The target was the receptor ligand binding region domain-containing protein from Rosaceae.

Target sequence, possibly a single domain of the protein: MAAAAAAVENTKIPVNVGVVVDLDAPSGKTYLSCIKMALQDFYASHAHFNTRLVLHTRNSNQTVVGAAAAALDLIKNVEVQAILGPETSMQASFVVNLGDEAHVPIVSFSASVPL

Starting antibody Fv, with each chain numbered sequentially: VH: DVQLQESGPSLVKPSQTLSLTCSVTGDSVEFQLNSWIRKFPGNRLEYMGYVDQIGEEDYNPSLKSRISITRDTSKNQYYLDLNSVTTEDTATYYCANQAALYWGQGTLVTVSA VL: DIVLTQSPATLSVTPGNSVSLSCRASQSVGNKLHWYQQKSHESPRLLIKAASNPMSGIPSRFSGSGSGTDFTLSINSVETEDFGMYFCQQSRLLRLTFGGGTKLEIK

Folding the sequences together gives this model.
């Protein structure tokens, strides 16, 4: 009989989130580690949520073009709901414009980018 | 581009543990949702489970007591262990990531005495 | 879990004719339904994502439609290279599920 099917655990709904950092630099690795720790801390106290953030990380290659290309890939191909990063103000200014056009919120690590 | 390649034994005896490796190039397993999928001889596909970027796991309930998915970020690899196999576990095993966006080429594993 | 039911199990067609493949979900998946093609000895190839969005490089004869629970993959003027297995897959939930597949074969 299918009695074991009554114990089926609920699976979660994915919410895709992009992360744009310089994967080759200590700063990018630090941001990524902080993001992972924040997610772990959040779900430790909110395990009941039926959604889960799924991170999709791309390398900015320390350039504006690299950050823009990464953001476009995340928006177009992954269809992320939001992007964390990029790291620099110059990168962020271009990525925010892409996000505004696509209605994808950008949360830059640089505080100097106006909203 | 991201490439995934399965490796491991092609023949396993019943009651043994099936152990497979997925080697990843073009991206880091650290940044991926790392999953395994298998295709049975009758062409039925089964999603076996995943481990994500923060170490959270979820397994198909039909396999939950027998399956483990782990990773080694220093080798850029992740692994499948399936315990206590039977002939019904004969299948082509694929590693896949990002909700099955990228697939490996698959490896046939036969479980036979 | 979300069960995906594909029909027919086998579809025999003469090249040049058009076909439609059906996928039904046991509960709504919105537009989170994707179509794959798998030819012999190859990995599955994503054709259509999000019910109706063809992937880059996919021939225009392939199209997808539907939402919620009922989905269709259409192939206009089937070519000999199109024969193989076709699967639907849902991503509404993290634990993915696949349909049983439709085998497209030459009549």
């Amino acid at each position: 009989m299918a009695a074991a099917a009554a114990a089926v655990e609920n699976t979660k709904i994915p919410v895709n989130v992009g992360v744009v950092v310089d994967l080759d630099a200590p700063s990018g690795k630090t941001y990524l580690s902080c993001i992972k720790m924040a997610l772990q801390d959040f779900y430790a106290s909110h395990a009941h949520f039926n959604t889960r953030l799924v991170l999709h990380t791309r390398n900015s290659n320390q350039t504006v073009v690299g950050a823009a290309a990464a953001a476009l890939d995340l928006i177009k191909n992954v269809e992320v709901q939001a992007i964390l990063g990029p790291e620099t103000s110059m990168q962020a200014s271009f990525v925010v414009n892409l996000g505004d056009e696509a209605h994808v919120p950008i949360v830059s690590f640089s505080a100097s980018v106006p909203l | 581009d991201v490439q995934l390649q399965e490796s491991g034994p092609s023949l396993v005896k019943p009651s043994q543990t099936l152990s497979l490796t997925c080697s990843v190039t073009g991206d880091s397993v650290e940044f991926q949702l790392n999953s395994w999928i298998r295709k049975f001889p009758g062409n039925r596909l089964e999603y076996m489970g995943y481990v994500d970027q923060i170490g959270e796991e979820d397994y198909n309930p039909s396999l939950k007591s027998r399956i483990s998915i782990t990773r080694d970020t220093s080798k850029n690899q992740y692994y499948l262990d399936l315990n206590s196999v039977t002939t019904e576990d004969t299948a082509t095993y694929y590693c896949a990531n990002q909700a099955a966006l990228y697939w490996g080429q698959g490896t046939l594993v036969t479980v036979s005495a | 879990d979300i069960v995906l039911t594909q029909s027919p199990a086998t579809l025999s067609v003469t090249p040049g004719n058009s076909v439609s493949l059906s996928c039904r979900a046991s509960q709504s998946v919105g537009n989170k339904l994707h179509w794959y093609q798998q030819k012999s000895h190859e990995s599955p190839r994503l054709l259509i994502k999000a019910a109706s969005n063809p992937m880059s490089g996919i021939p225009s004869r392939f199209s997808g439609s539907g939402s919620g629970t009922d989905f269709t993959l259409s192939i206009n003027s089937v070519e000999t290279e199109d024969f193989g297995m076709y699967f639907c897959q849902q991503s509404r939930l993290l634990r993915l599920t696949f349909g049983g597949g439709t085998k497209l074969e030459i009549k």

Nothing was measured experimentally; all structures and effects on binding are computational predictions.

Introducing H:F31S into the binder kept its predicted affinity about the same (H: and L: mark the binder's heavy and light chains, and unprefixed residues belong to the target). The phenylalanine in CDR-H1 had rested against L32 on a target helix, whereas the small, polar serine only grazed the strand at L55, H56 and T57. The aromatic contact appeared dispensable in this setting, and the starting design remained the running best.

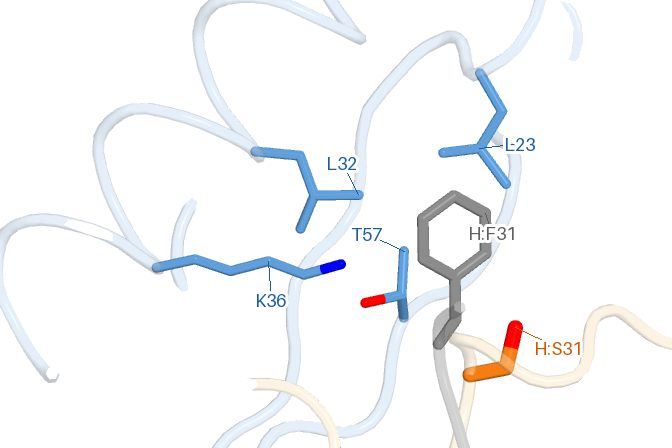
H:F31S near target L23, L32, K36 and T57, with the old side chain in gray, the new one in orange and target residues in blue. Each close-up shows one of several predicted models, with close polar atoms joined by dashes; the text goes by what most predictions agree on, which may be fewer bonds.

Within the binder, the H:I54D change decreased the predicted affinity. The CDR-H2 isoleucine had lain against helical K36, L39 and Q40, with a backbone hydrogen bond to Q40. Aspartate exchanged these contacts for a salt bridge to R52, while H:D27 gained hydrogen bonds to T57 and a salt bridge to R58. The new polar contacts apparently could not repay the loss of a nonpolar side chain fitted to the helix.

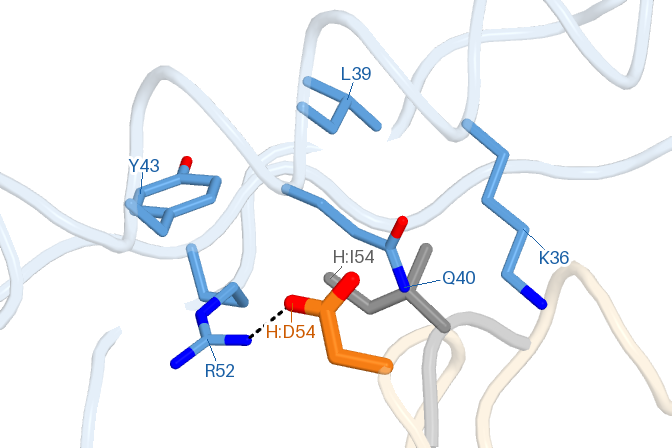
H:I54D with target K36, L39, Q40, Y43 and R52.

As for H:S28D, the binder ended up binding better in the model, and this mutant became the running best. The CDR-H1 serine had made no lasting contact with the target, but aspartate formed a salt bridge with K36. The binder also settled into a different position, in which H:Y50 and H:D58 hydrogen-bonded to N10. A carboxylate suits a lysine-bearing helix, although the gain could have come as much from the repositioning as from the ion pair.

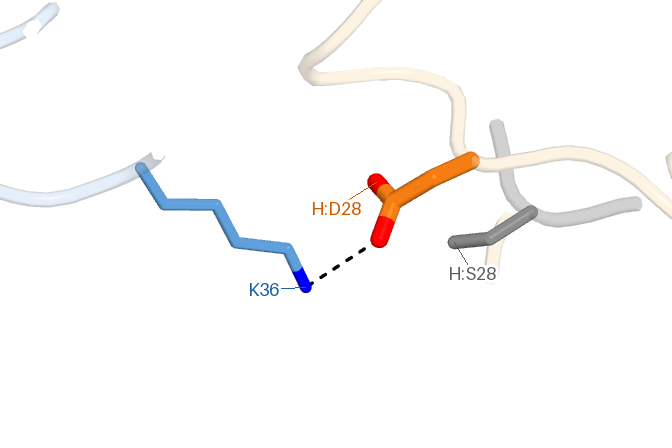
H:S28D and target K36, with the old binder superimposed on the new pose.

Relative to the running best, H:I54V was predicted to bind worse. In the new pose the isoleucine leaned on Y43, and valine, shorter by a methylene group, scarcely reached that ring. Since both side chains are nonpolar and branched, length was the likely difference.

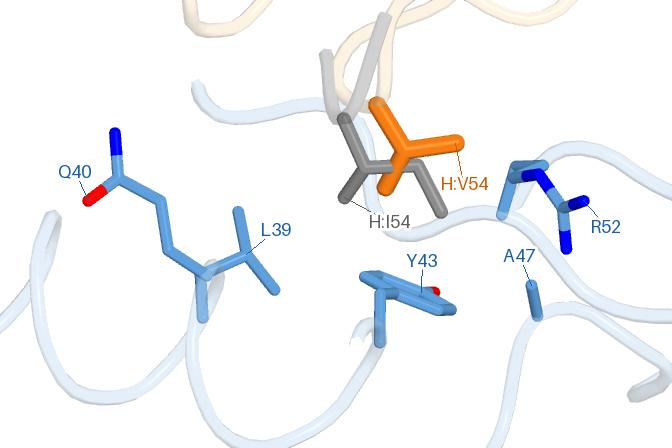
H:I54V with target L39, Q40, Y43, A47 and R52.

The binder was changed by H:Q98E, and what followed was an impairment of computed binding. The CDR-H3 glutamine had sat against the strand residues V54 and H56. Glutamate lay against P14 and V54 instead, and found no charged partner. H:Q53 gained contact with L39 and L:L93 with I13, but H:Y50 and H:D58 let go of N10. Placing an unpaired charge on a nonpolar patch is costly, which may have contributed, as may the lost hydrogen bonds.

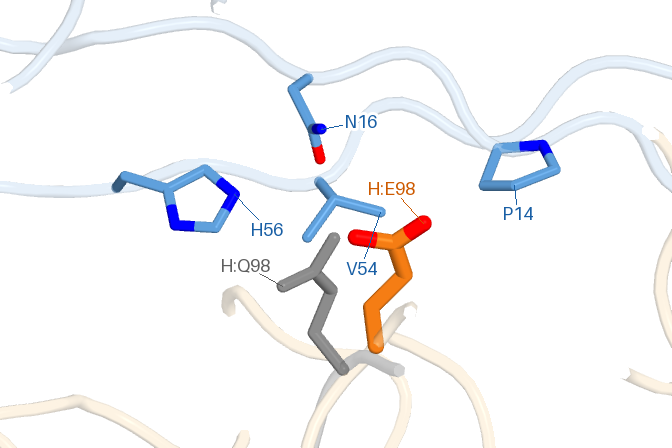
H:Q98E with target P14, N16, V54 and H56.

Once H:A99L was made, the modelled interaction with the target was strengthened, and the mutation was carried forward alongside H:S28D. The CDR-H3 alanine had not engaged the target, whereas leucine reached P14. H:Q98 also gained a hydrogen bond to H56 and L:K49 came against V78, although the salt bridge between L:K32 and E79 disappeared. The larger hydrocarbon side chain plausibly covered the exposed proline ring and helped seat the loop on the sheet.

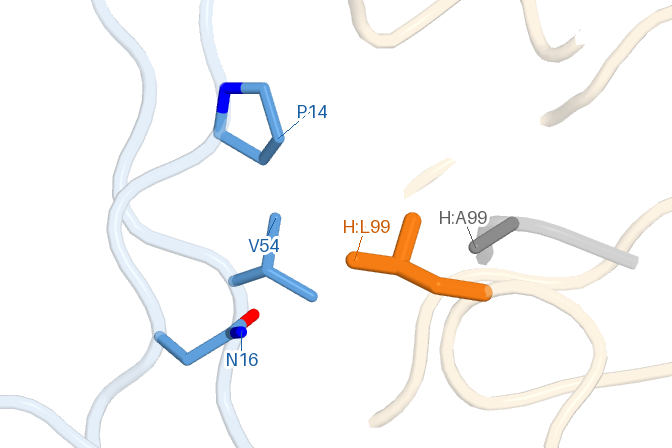
H:A99L with target P14, N16 and V54.

Introducing H:Q32T into the binder left its expected affinity essentially unchanged. The CDR-H1 glutamine had only brushed L55, H56 and T57, and threonine made no persistent contact. There seemed to be little to lose, and the running best was retained.

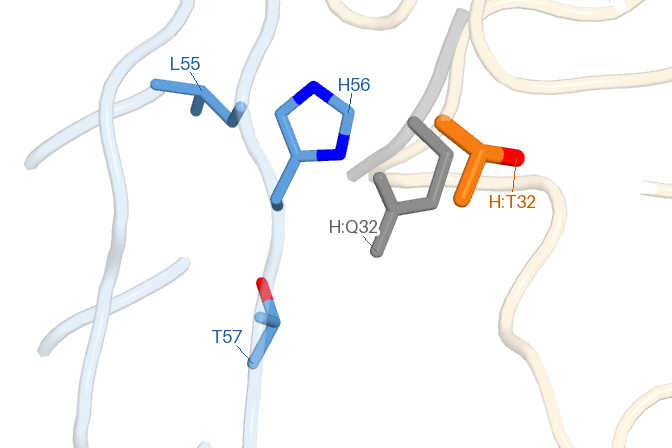
H:Q32T with target L55, H56 and T57.

Within the binder, now carrying H:L99, the H:I54V change decreased the predicted affinity. Isoleucine spanned L39, Q40 and Y43 in this background, while valine held only Y43. H:L33 also lost its contact with the target's V54. The smaller residue seemed unable to cover the same stretch of helix.

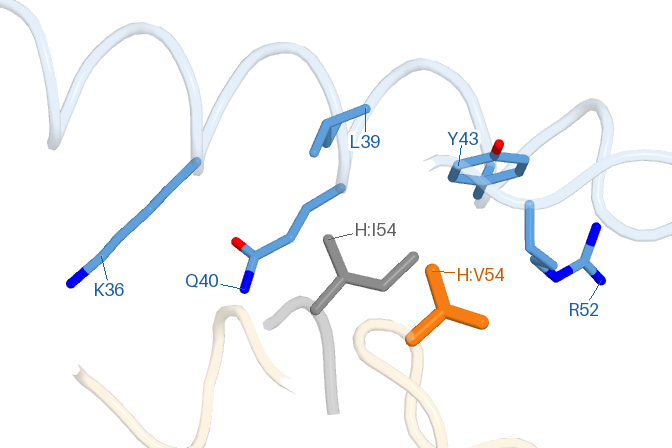
H:I54V with target K36, L39, Q40, Y43 and R52.

As for H:D28P, the binder was predicted to bind about as well as before, so the aspartate stayed. By this stage it was paired with K29 rather than K36. Proline made no sustained contact, and the salt bridge from H:E30 to K36 was lost as well. The contacts did not explain why these losses were tolerated, but the result suggested that the earlier benefit at H:28 did not rest on charge alone.

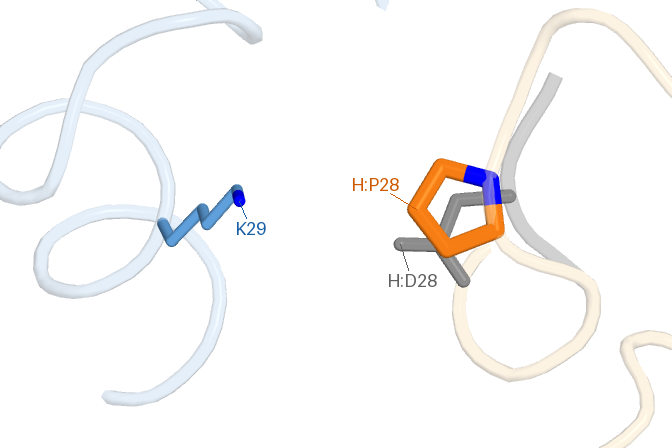
H:D28P with target K29.

Relative to the running best, H:Q98R bound worse in the prediction. The glutamine now lay against H56 and hydrogen-bonded to both H56 and R58. Arginine gave up these contacts and brought its positive charge near that of R58. The nonpolar contacts of H:L33 with V54, H:L99 with P14 and L:K49 with V78 also lapsed, while H:E56 came against R52 and L:N31 hydrogen-bonded to E79. Repulsion and added bulk probably unsettled the surrounding interface.

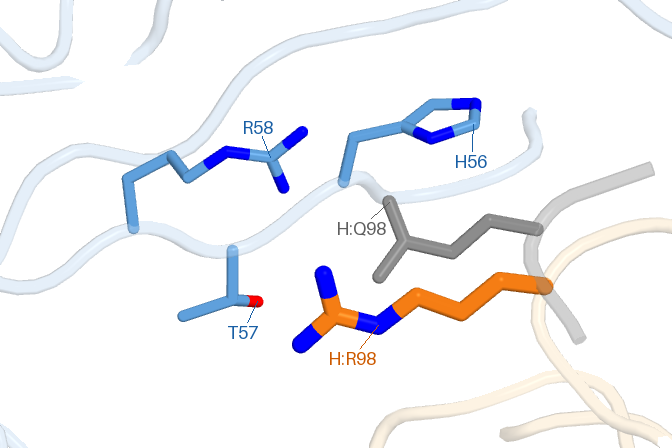
H:Q98R with target H56, T57 and R58.

The binder was changed by L:P54S, with no net effect on computed binding. The backbone of this CDR-L2 proline had hydrogen-bonded to K76, whereas serine was only marginally in contact with it. That bond appeared to contribute little, and the mutation was not adopted.

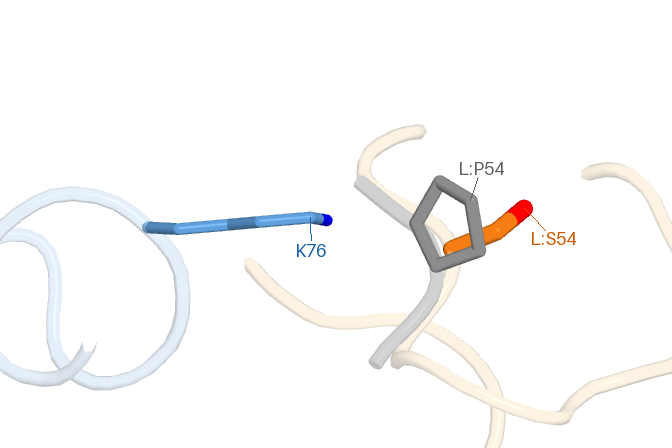
L:P54S with target K76.

Once H:Q32N was made, the predicted interaction was undermined. Glutamine's faint contact with L55, H56 and T57 shrank to a faint contact with L55. This did not account for the outcome, because threonine had withdrawn from the same residues without penalty. An effect of asparagine on the conformation of the loop was possible but unproven.

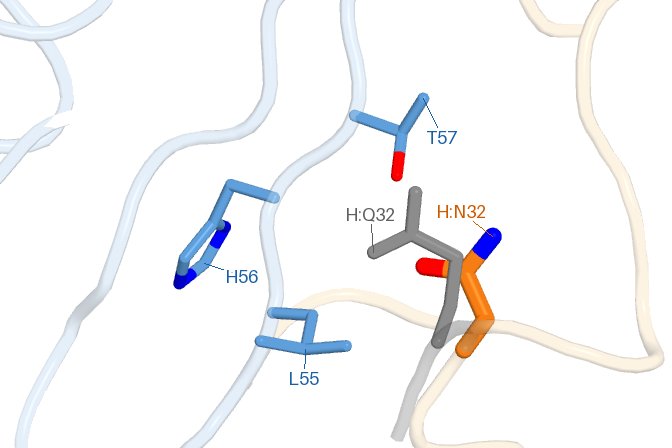
H:Q32N with target L55, H56 and T57.

Introducing H:L33F into the binder lowered its modelled affinity. Both leucine and phenylalanine at this CDR-H1 position sat against the target's V54, so the contacts offered no clear explanation. The rigid, larger ring may simply have fitted the space less well.

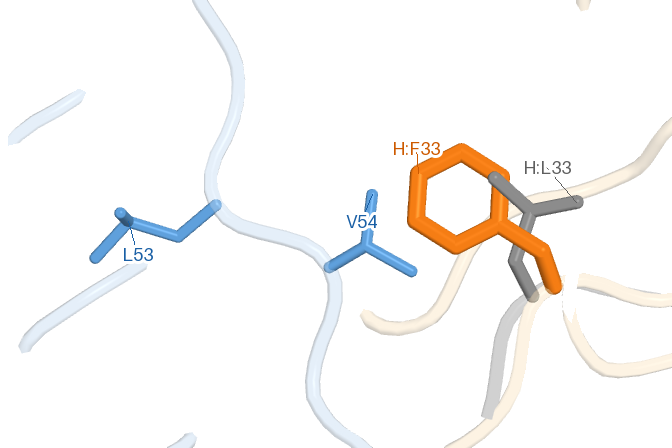
H:L33F with target L53 and V54.

Within the binder, the H:E30Q change decreased the predicted affinity sharply. The CDR-H1 glutamate had both lain along K36 and formed a salt bridge with it. Glutamine, similar in size but neutral, left K36 and merely skimmed Q40. This pointed to the importance of the negative charge. The H:D28P mutant had lost the same salt bridge harmlessly while retaining the glutamate, however, so the charge may have mattered more broadly than through that ion pair.

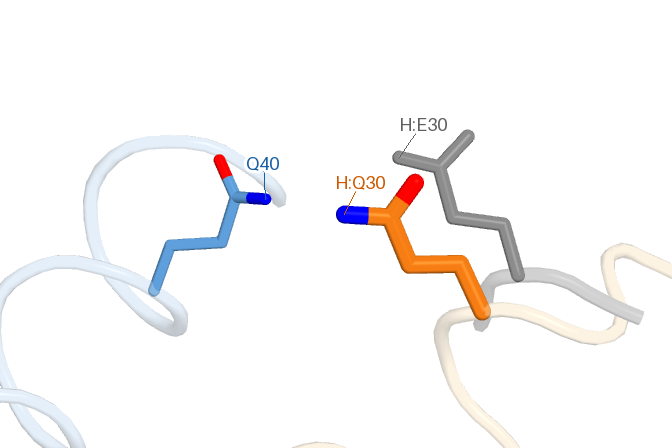
H:E30Q and target Q40, with the old binder superimposed on the new pose.

As for H:Q98E, made this time in the presence of H:L99, the binder ended up with better predicted binding and became the running best. Glutamate preserved the glutamine's close contact and hydrogen bond with H56, and turned the hydrogen bond to R58 into a salt bridge. The same mutation had been unfavorable when it left the carboxylate beside P14 and V54. H:A99L was the only sequence difference between the two backgrounds, and it had apparently positioned H:98 where an acid could find a partner.

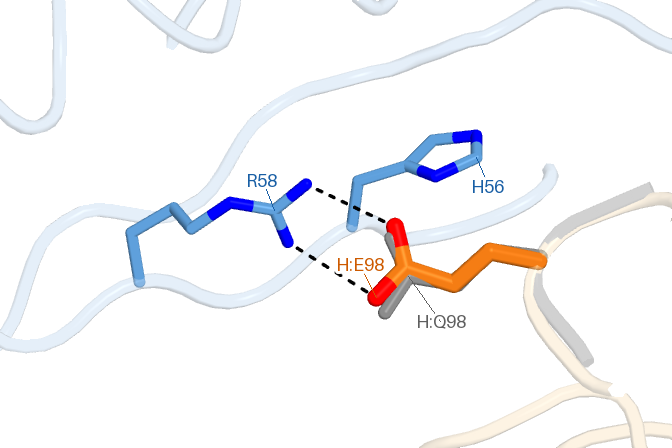
H:Q98E with target H56 and R58.

Relative to the running best, H:L101F was expected to bind worse. The CDR-H3 leucine had made only glancing contact with R58 and V78, and phenylalanine engaged neither. L:K49 gained a hydrogen bond to the backbone of N77, but H:Q53 lost its bond to the backbone of L53, H:L99 left P14, and L:M55 left N77. The harm seemed indirect, with the bulkier ring perhaps disturbing how both chains met the target.

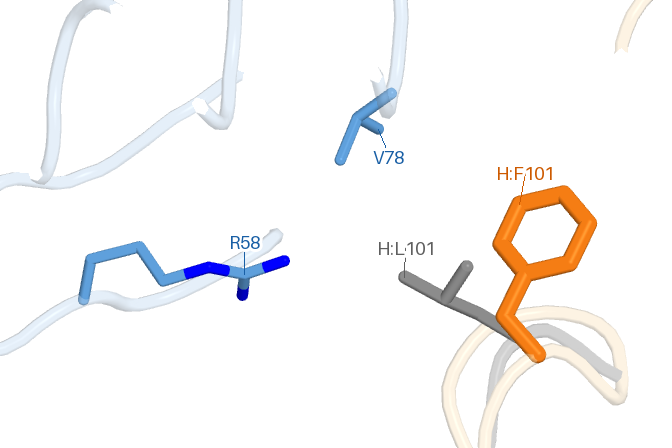
H:L101F with target R58 and V78.

The binder, now carrying H:E98, was changed by H:I54V, and predicted binding was impaired. Valine retained L39 and Q40 but lost Y43. In every background tested it gave up some part of the isoleucine's contact with the helix, consistent with a site that needed the longer side chain.

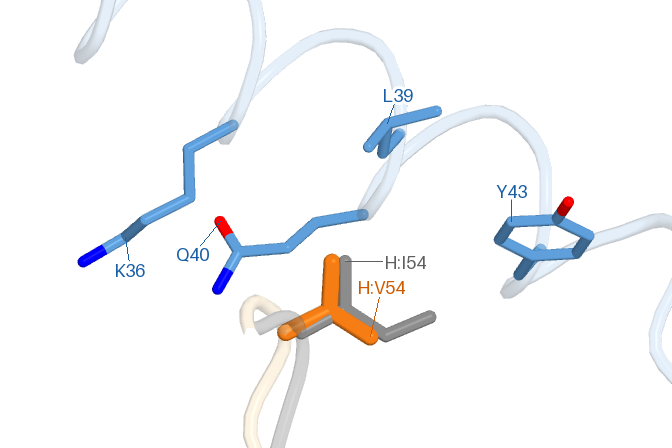
H:I54V with target K36, L39, Q40 and Y43.

The best design overall was H:S28D+H:Q98E+H:A99L. It was predicted to bind far better than the starting design, and its interface was modelled with confidence.

Final sequence: VH: DVQLQESGPSLVKPSQTLSLTCSVTGDDVEFQLNSWIRKFPGNRLEYMGYVDQIGEEDYNPSLKSRISITRDTSKNQYYLDLNSVTTEDTATYYCANELALYWGQGTLVTVSA VL: DIVLTQSPATLSVTPGNSVSLSCRASQSVGNKLHWYQQKSHESPRLLIKAASNPMSGIPSRFSGSGSGTDFTLSINSVETEDFGMYFCQQSRLLRLTFGGGTKLEIK

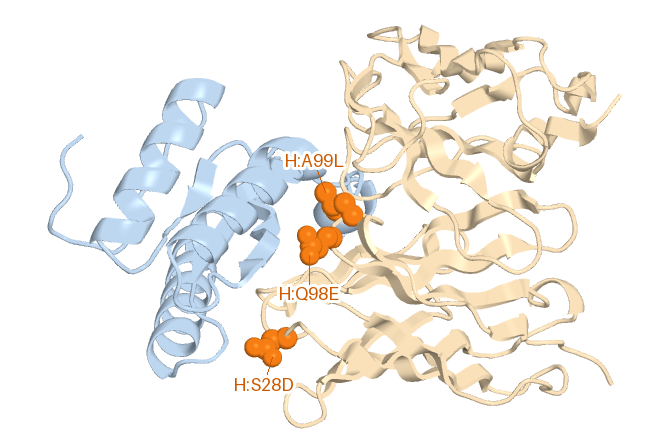
The whole final complex, with the target in pale blue, the binder in pale orange and the side chains that differ from the start as orange spheres.

The predictions favored a binder that combined well-fitted aliphatic side chains with acids facing the target's basic residues. On the helix, they favored glutamate at H:30 against K36 and isoleucine at H:54 across L39, Q40 and Y43. On the sheet, they favored leucine at H:33 over V54, leucine at H:99 over P14 and V54, and, with H:L99 in place, glutamate at H:98 beside H56 and R58. Aspartate at H:28, paired with K29, was preferred to serine, although proline served about as well.

Other contacts in the final model were never tested by mutation. H:Q53 bonded to the backbone of L53, H:E56 paired with R52, L:R92 to L:R95 lay along T11 to P14, and L:K49, L:N53 and L:M55 met the stretch from K76 to E79. H:F31 and L:P54 also met the target, but each had tolerated serine.

The predictions disfavored neutralizing H:E30, shortening or charging H:I54, placing a positive charge at H:98 near R58, and leaving an acid there without a partner. They also disfavored phenylalanine at H:33 or H:101 and asparagine at H:32.